Interviewer: The target is RNA 2',3'-cyclic phosphodiesterase from Methanomassiliicoccales, with this sequence: MRVTPLNQLHITLSFLGDVDTDRIPKICSELKLAFKDVGSFHLSVKGLGAFPNERHARIIWMGIEDGDVLASCAKIIERTLKRIGIRHDKKEFTPHITIARAKDVVYISRIIDDHRDDEFLNFDCSSINVMKSVLKPTGAEHSVICTIPLKQNV

The starting minibinder is: GAPEQTINIMDNLAGSSRSARRFARTARRMQRLVKGAARRTAAANGGHPPPLSRAELEEGIRSLAYMRDNLAFSADDNALIEEMLRDHRRKLQ

This is the structural model for those sequences.
Amino acid sequence: MRVTPLNQLHITLSFLGDVDTDRIPKICSELKLAFKDVGSFHLSVKGLGAFPNERHARIIWMGIEDGDVLASCAKIIERTLKRIGIRHDKKEFTPHITIARAKDVVYISRIIDDHRDDEFLNFDCSSINVMKSVLKPTGAEHSVICTIPLKQNV
Amino acid sequence: GAPEQTINIMDNLAGSSRSARRFARTARRMQRLVKGAARRTAAANGGHPPPLSRAELEEGIRSLAYMRDNLAFSADDNALIEEMLRDHRRKLQ
Repeated sequence: MRVTPLNQLHITLSFLGDVDTDRIPKICSELKLAFKDVGSFHLSVKGLGAFPNERHARIIWMGIEDGDVLASCAKIIERTLKRIGIRHDKKEFTPHITIARAKDVVYISRIIDDHRDDEFLNFDCSSINVMKSVLKPTGAEHSVICTIPLKQNV
Repeated sequence: GAPEQTINIMDNLAGSSRSARRFARTARRMQRLVKGAARRTAAANGGHPPPLSRAELEEGIRSLAYMRDNLAFSADDNALIEEMLRDHRRKLQ
């Protein structure tokens, strides 16, 4: 079992895959415009879970309570990418924070049951990022390409 | 591997903010609990996780393929899903 390095914890909103480097500045500028009037929002990290399920756990995660605001952000991203002609896979949004990964199935149903309703963190989200990820034998190497600020609430 | 792009939230989850430090302590606690469970399962099977049956491998392929095709994941999670699909298919041969 490999745990996620604490400095790499994140919520994925969209997976773009391998996008031509020439398209990245347009993606960044159009997302900044699309999110210009989207306000900072509150998030609650709640509950422990697993994919595909707790009996066959492979990806162990912490959940997000009330993902409607994140789903709205994902829809804005989808519309923006479609408008500028960026091909991307249309996938169901399931907000989560991966904390550990297992190559073999692990028995963790009791731990998931004990922590299914735990409230771990509340915070305000004030930006989203376009990330470049390079997979290494030791894990992914992440770098921020651009940061999309959200409107500050008064 | 080839670079891949994602759009994510890392603010207040990772880094040096007060919120990120609080979350790190809780995440580390949960990671320790999950690793402990994995070690107990391996210890009960001579230091190795139990092998999957043919039926479990087939169900695993179906669920992993569903995850790959229908759910949004990070580059790390997608790489793991693909590795597990290759491993399960190899074990059925």

Designer: All structures and outcomes here are model-based predictions, untested by experiment.

Interviewer: How does binding shift, if at all, with E4→A?

Designer: It isn't predicted to shift. In the binder's strand, alanine lies against target F15 and G17 just as glutamate does, and keeps the backbone hydrogen bond to target S133. The acidic group seems dispensable, and the starting design remains the baseline.

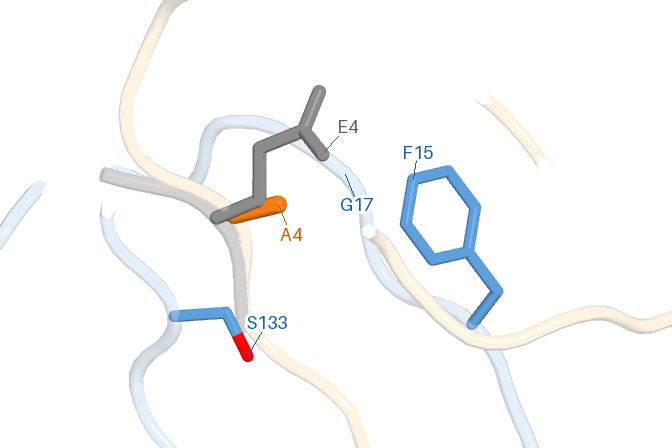
E4→A beside target F15, G17 and S133, with the old side chain gray, the new one orange and target residues blue. In every panel, a dashed line is a polar contact in that particular model; some don't hold up in repeat predictions, and the text doesn't count them.

Interviewer: What effect does K91→Q have on affinity?

Designer: None is discernible in the prediction. The binder's lysine, in its fourth helix, only grazes target D104, and glutamine finds no lasting partner. Such a marginal charge pairing probably contributes little.

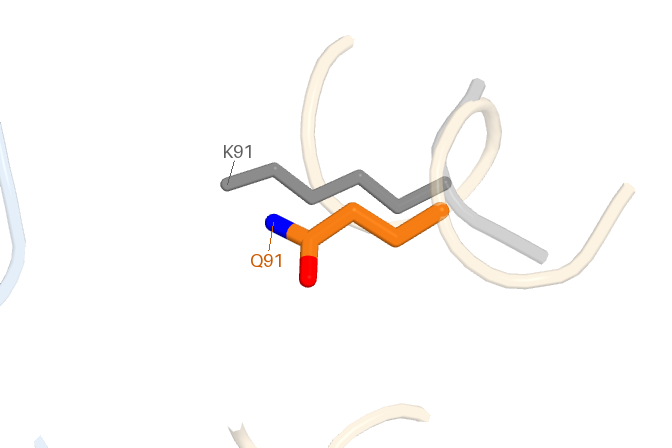
K91→Q, with the old binder overlaid on the new pose and no target residue near enough to draw.

Interviewer: Is binding diminished in the H88→Q variant?

Designer: No, it is predicted to be undiminished. Histidine, also in the fourth helix, hydrogen-bonds to target R58, whereas glutamine merely brushes it. That bond appears expendable.

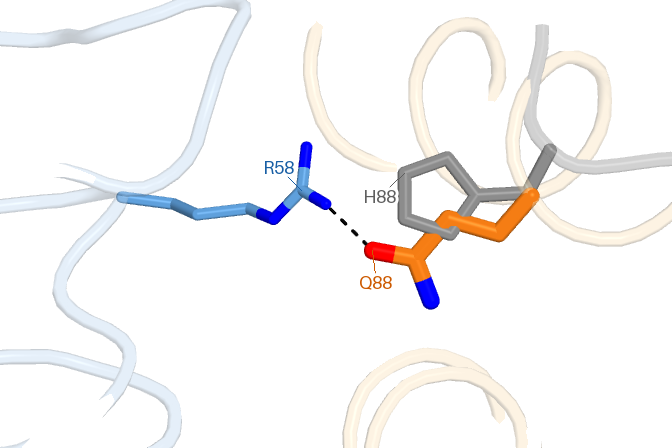
H88→Q beside target R58.

Interviewer: Does N70→R reduce affinity?

Designer: No, computed affinity seems steady. This position in the binder's third helix bonds to target E92 backbone to backbone. Arginine preserves that bond but forms no salt bridge with the glutamate.

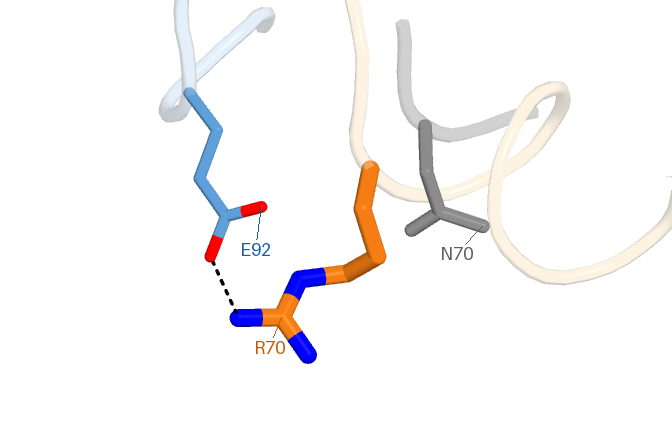
N70→R beside target E92.

Interviewer: What is the binding consequence of G1→V?

Designer: None, as modelled. Glycine at the binder's tip makes a backbone hydrogen bond with target L135, while valine has no stable contact. This terminal attachment seems to matter little.

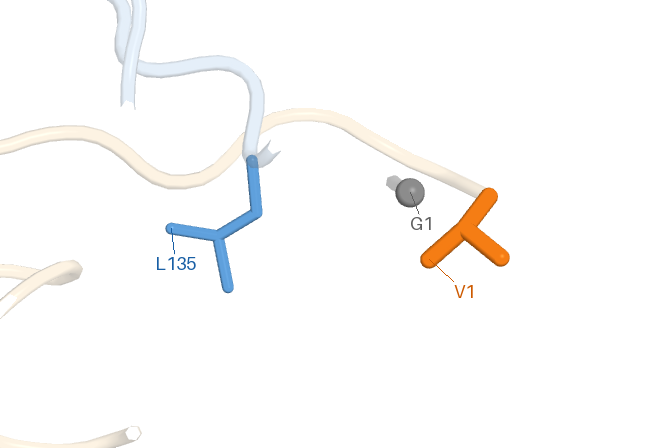
G1→V beside target L135.

Interviewer: Where does the E59→D variant land relative to the baseline?

Designer: On par, by prediction. Glutamate in the third helix scarcely reaches target H56, and the shorter aspartate loses touch. There is probably little to lose.

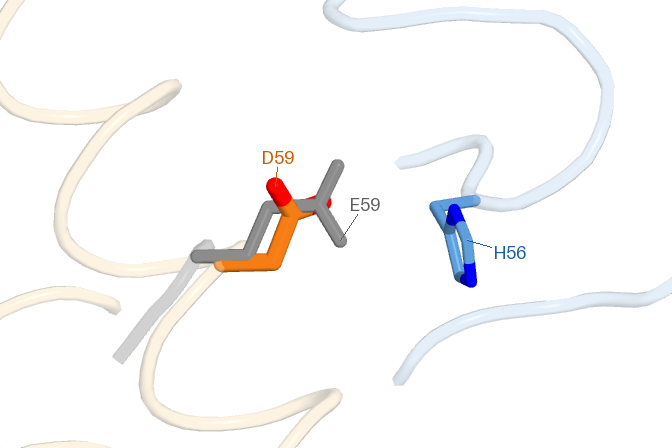
E59→D beside target H56.

Interviewer: Does binding move either way with K35→L?

Designer: No movement is predicted. Lysine in the binder's second helix rests against target M1 and V3, presumably through its hydrocarbon stem. Leucine keeps only M1, and trading charge for a greasier side chain brings no evident benefit.

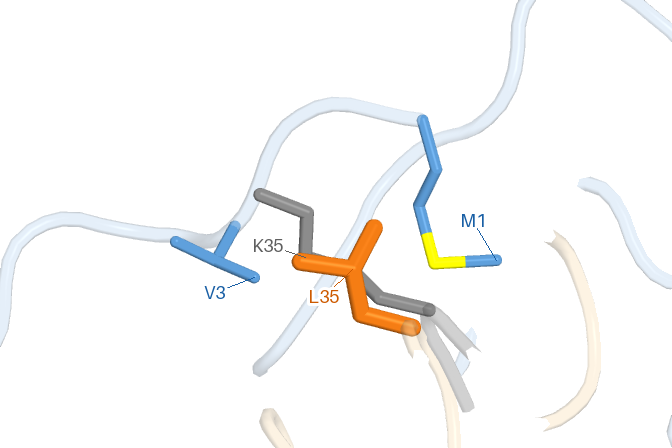
K35→L beside target M1 and V3.

Interviewer: How would you evaluate K35→M?

Designer: It has no discernible effect on predicted affinity. Methionine, long and flexible like lysine, reaches both M1 and V3 of the target. Again the positive charge looks unnecessary.

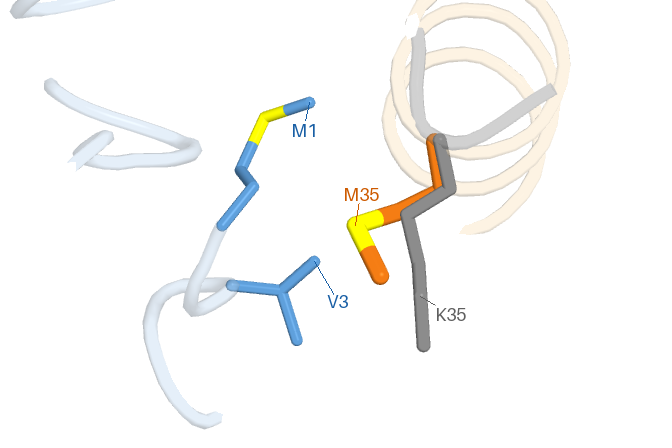
K35→M beside target M1 and V3.

Interviewer: Is binding any weaker with L33→E?

Designer: No, it is expected to hold. Leucine in the second helix leans on target I111 and H115. Glutamate gives up that packing but hydrogen-bonds to H115, while binder A37 picks up I111. These changes may offset each other.

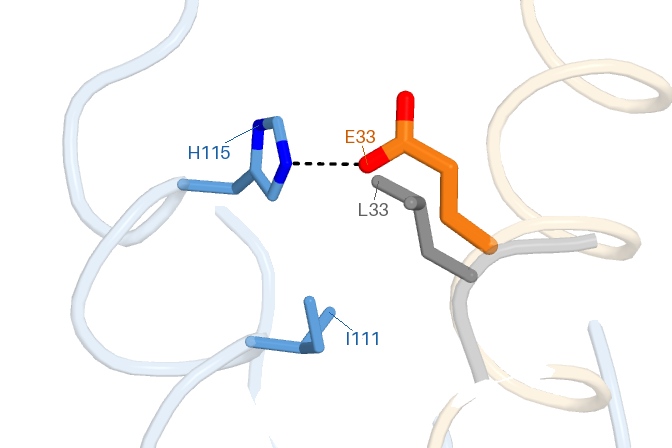
L33→E beside target I111 and H115.

Interviewer: Does K35→V lower affinity?

Designer: No, modelled affinity seems steady. The short, branched valine only skims target M1 and V3. With lysine, leucine, methionine and valine all comparable, close packing here appears optional.

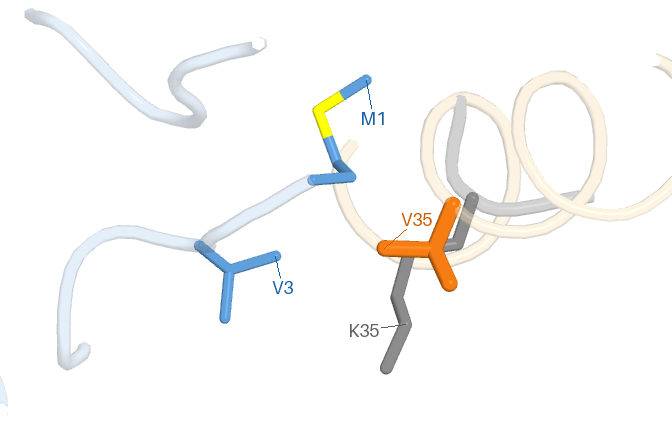
K35→V beside target M1 and V3.

Interviewer: Can you sum up the consequence of A72→Y?

Designer: No predicted change. Alanine, in a binder loop, has a backbone hydrogen bond to target E92. Tyrosine loses it and makes only glancing contact with target F15 and F51. Elsewhere, binder D76 loses its salt bridge to target R101, while binder I7 gains target L31. The contacts don't settle why the result is even.

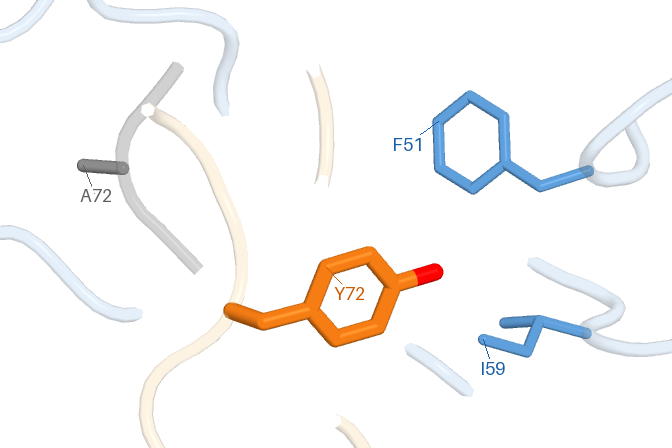
A72→Y beside target F51 and I59, with the old binder overlaid on the new pose.

Interviewer: Where does N70→S stand against the baseline?

Designer: It is computed to be on par. Serine retains the backbone bond to target E92, as arginine does, suggesting that the main chain does the work here. The baseline is still the starting design.

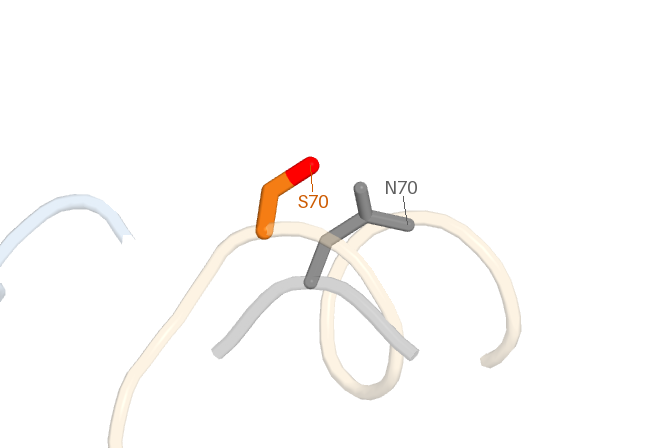
N70→S, with no target residue near enough to draw.

Interviewer: How does binding shift, if at all, with Q5→I?

Designer: It is predicted to shift upward. Glutamine in the binder's strand lies against target L16 and I24 and hydrogen-bonds to the backbone of target V19. Isoleucine gives up that bond, keeps the packing and the backbone pairing with target L16 and G17, and adds packing against target V19 and K132.

A branched hydrophobic residue probably suits these largely nonpolar surroundings better, and isoleucine also favors strand geometry. This variant becomes the baseline.

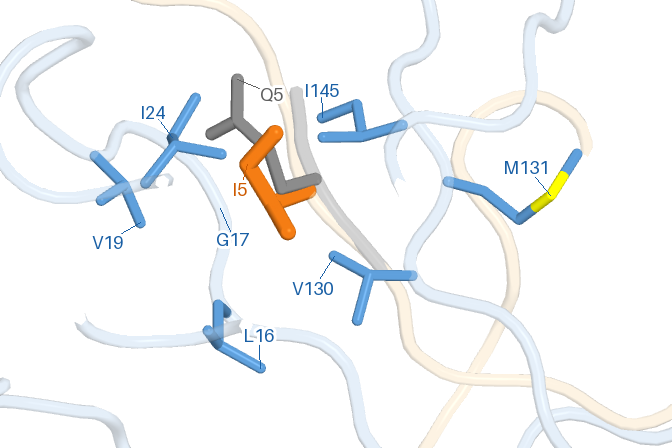
Q5→I among target L16, G17, V19, I24, V130, M131 and I145.

Interviewer: What does adding N12→Q do to affinity?

Designer: Predicted affinity increases. Asparagine in the binder's first helix touches target F123 and hydrogen-bonds to the backbone of target D124. Glutamine, one methylene longer, keeps F123 and adds target C125. It exchanges the D124 bond for bonds to the backbones of target S126 and S127 and to the S127 side chain.

The extra reach plausibly serves these polar groups better. But the binder's N-terminal segment also moves: its P3 now pairs with the backbone of target L16, and its E4 leaves target G17 and S133. The gain may therefore not be purely local. The baseline now carries Q5→I/N12→Q.

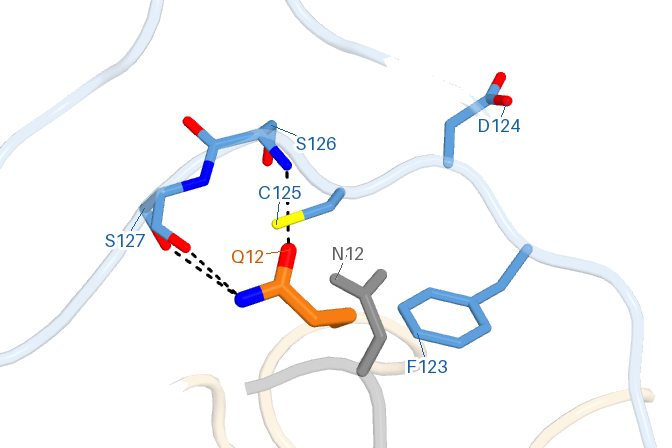
N12→Q beside target F123, D124, C125, S126 and S127.

Interviewer: Is binding diminished when M84→Q is added?

Designer: No, it is predicted to be enhanced. Methionine in the fourth helix simply lies against target R58. Glutamine keeps that contact, hydrogen-bonds to the arginine and also reaches target K103. An amide likely suits these basic neighbors because it can accept a hydrogen bond while its stem still packs. Nearby, binder H88 gains a hydrogen bond to target H56, which may help. This replacement is kept.

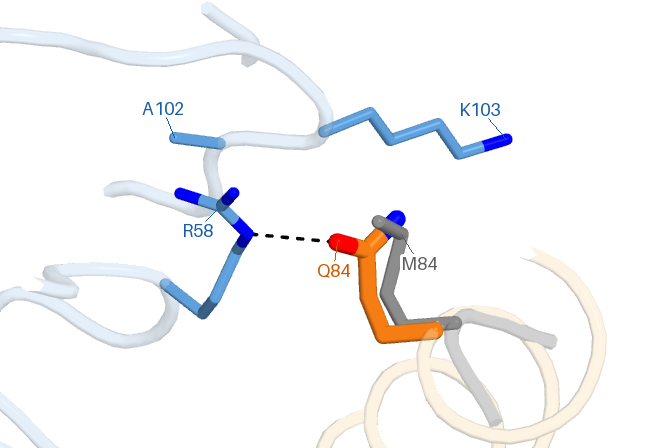
M84→Q beside target R58, A102 and K103.

Interviewer: Which design is best overall?

Designer: The one carrying Q5→I/N12→Q/M84→Q, which is predicted to be far better than the start, with a confidently modelled interface. Its sequence is: GAPEITINIMDQLAGSSRSARRFARTARRMQRLVKGAARRTAAANGGHPPPLSRAELEEGIRSLAYMRDNLAFSADDNALIEEQLRDHRRKLQ

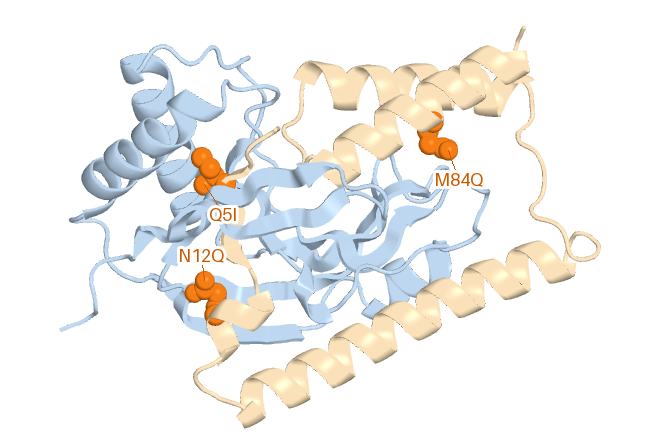
The whole final complex, with the target pale blue, the binder pale orange and side chains that differ from the start as orange spheres.

Interviewer: What does this target want from a binder?

Designer: The predictions favor a strand that pairs with the target's backbone and presents hydrophobic side chains. In the final model that strand has slipped along by two residues, so binder I5 occupies I7's former site against target L13, L16, L31 and I77. Binder I7 in turn meets target C125 and I128, and binder I9 meets target I97 and F123.

Further nonpolar packing comes from binder F23 and M30 around target M62 and F120, binder V34 against target I60 and I108, and binder M67 and F73 around target F51. Binder Q31 hydrogen-bonds to the backbone of target T4 and I99, and binder D77 forms a salt bridge with target R101. None of these binder positions is varied, so their importance is inferred from contacts alone.

The variants themselves favor a branched hydrophobe at binder position 5, a polar side chain long enough to reach target S126 and S127 at position 12, and a hydrogen-bond acceptor facing target R58 at position 84. No replacement is predicted to be harmful, so what to avoid is mainly unproductive effort: tuning fringe positions such as 1, 35, 59 and 91, or swapping side chains where the backbone makes the contact, as at 70.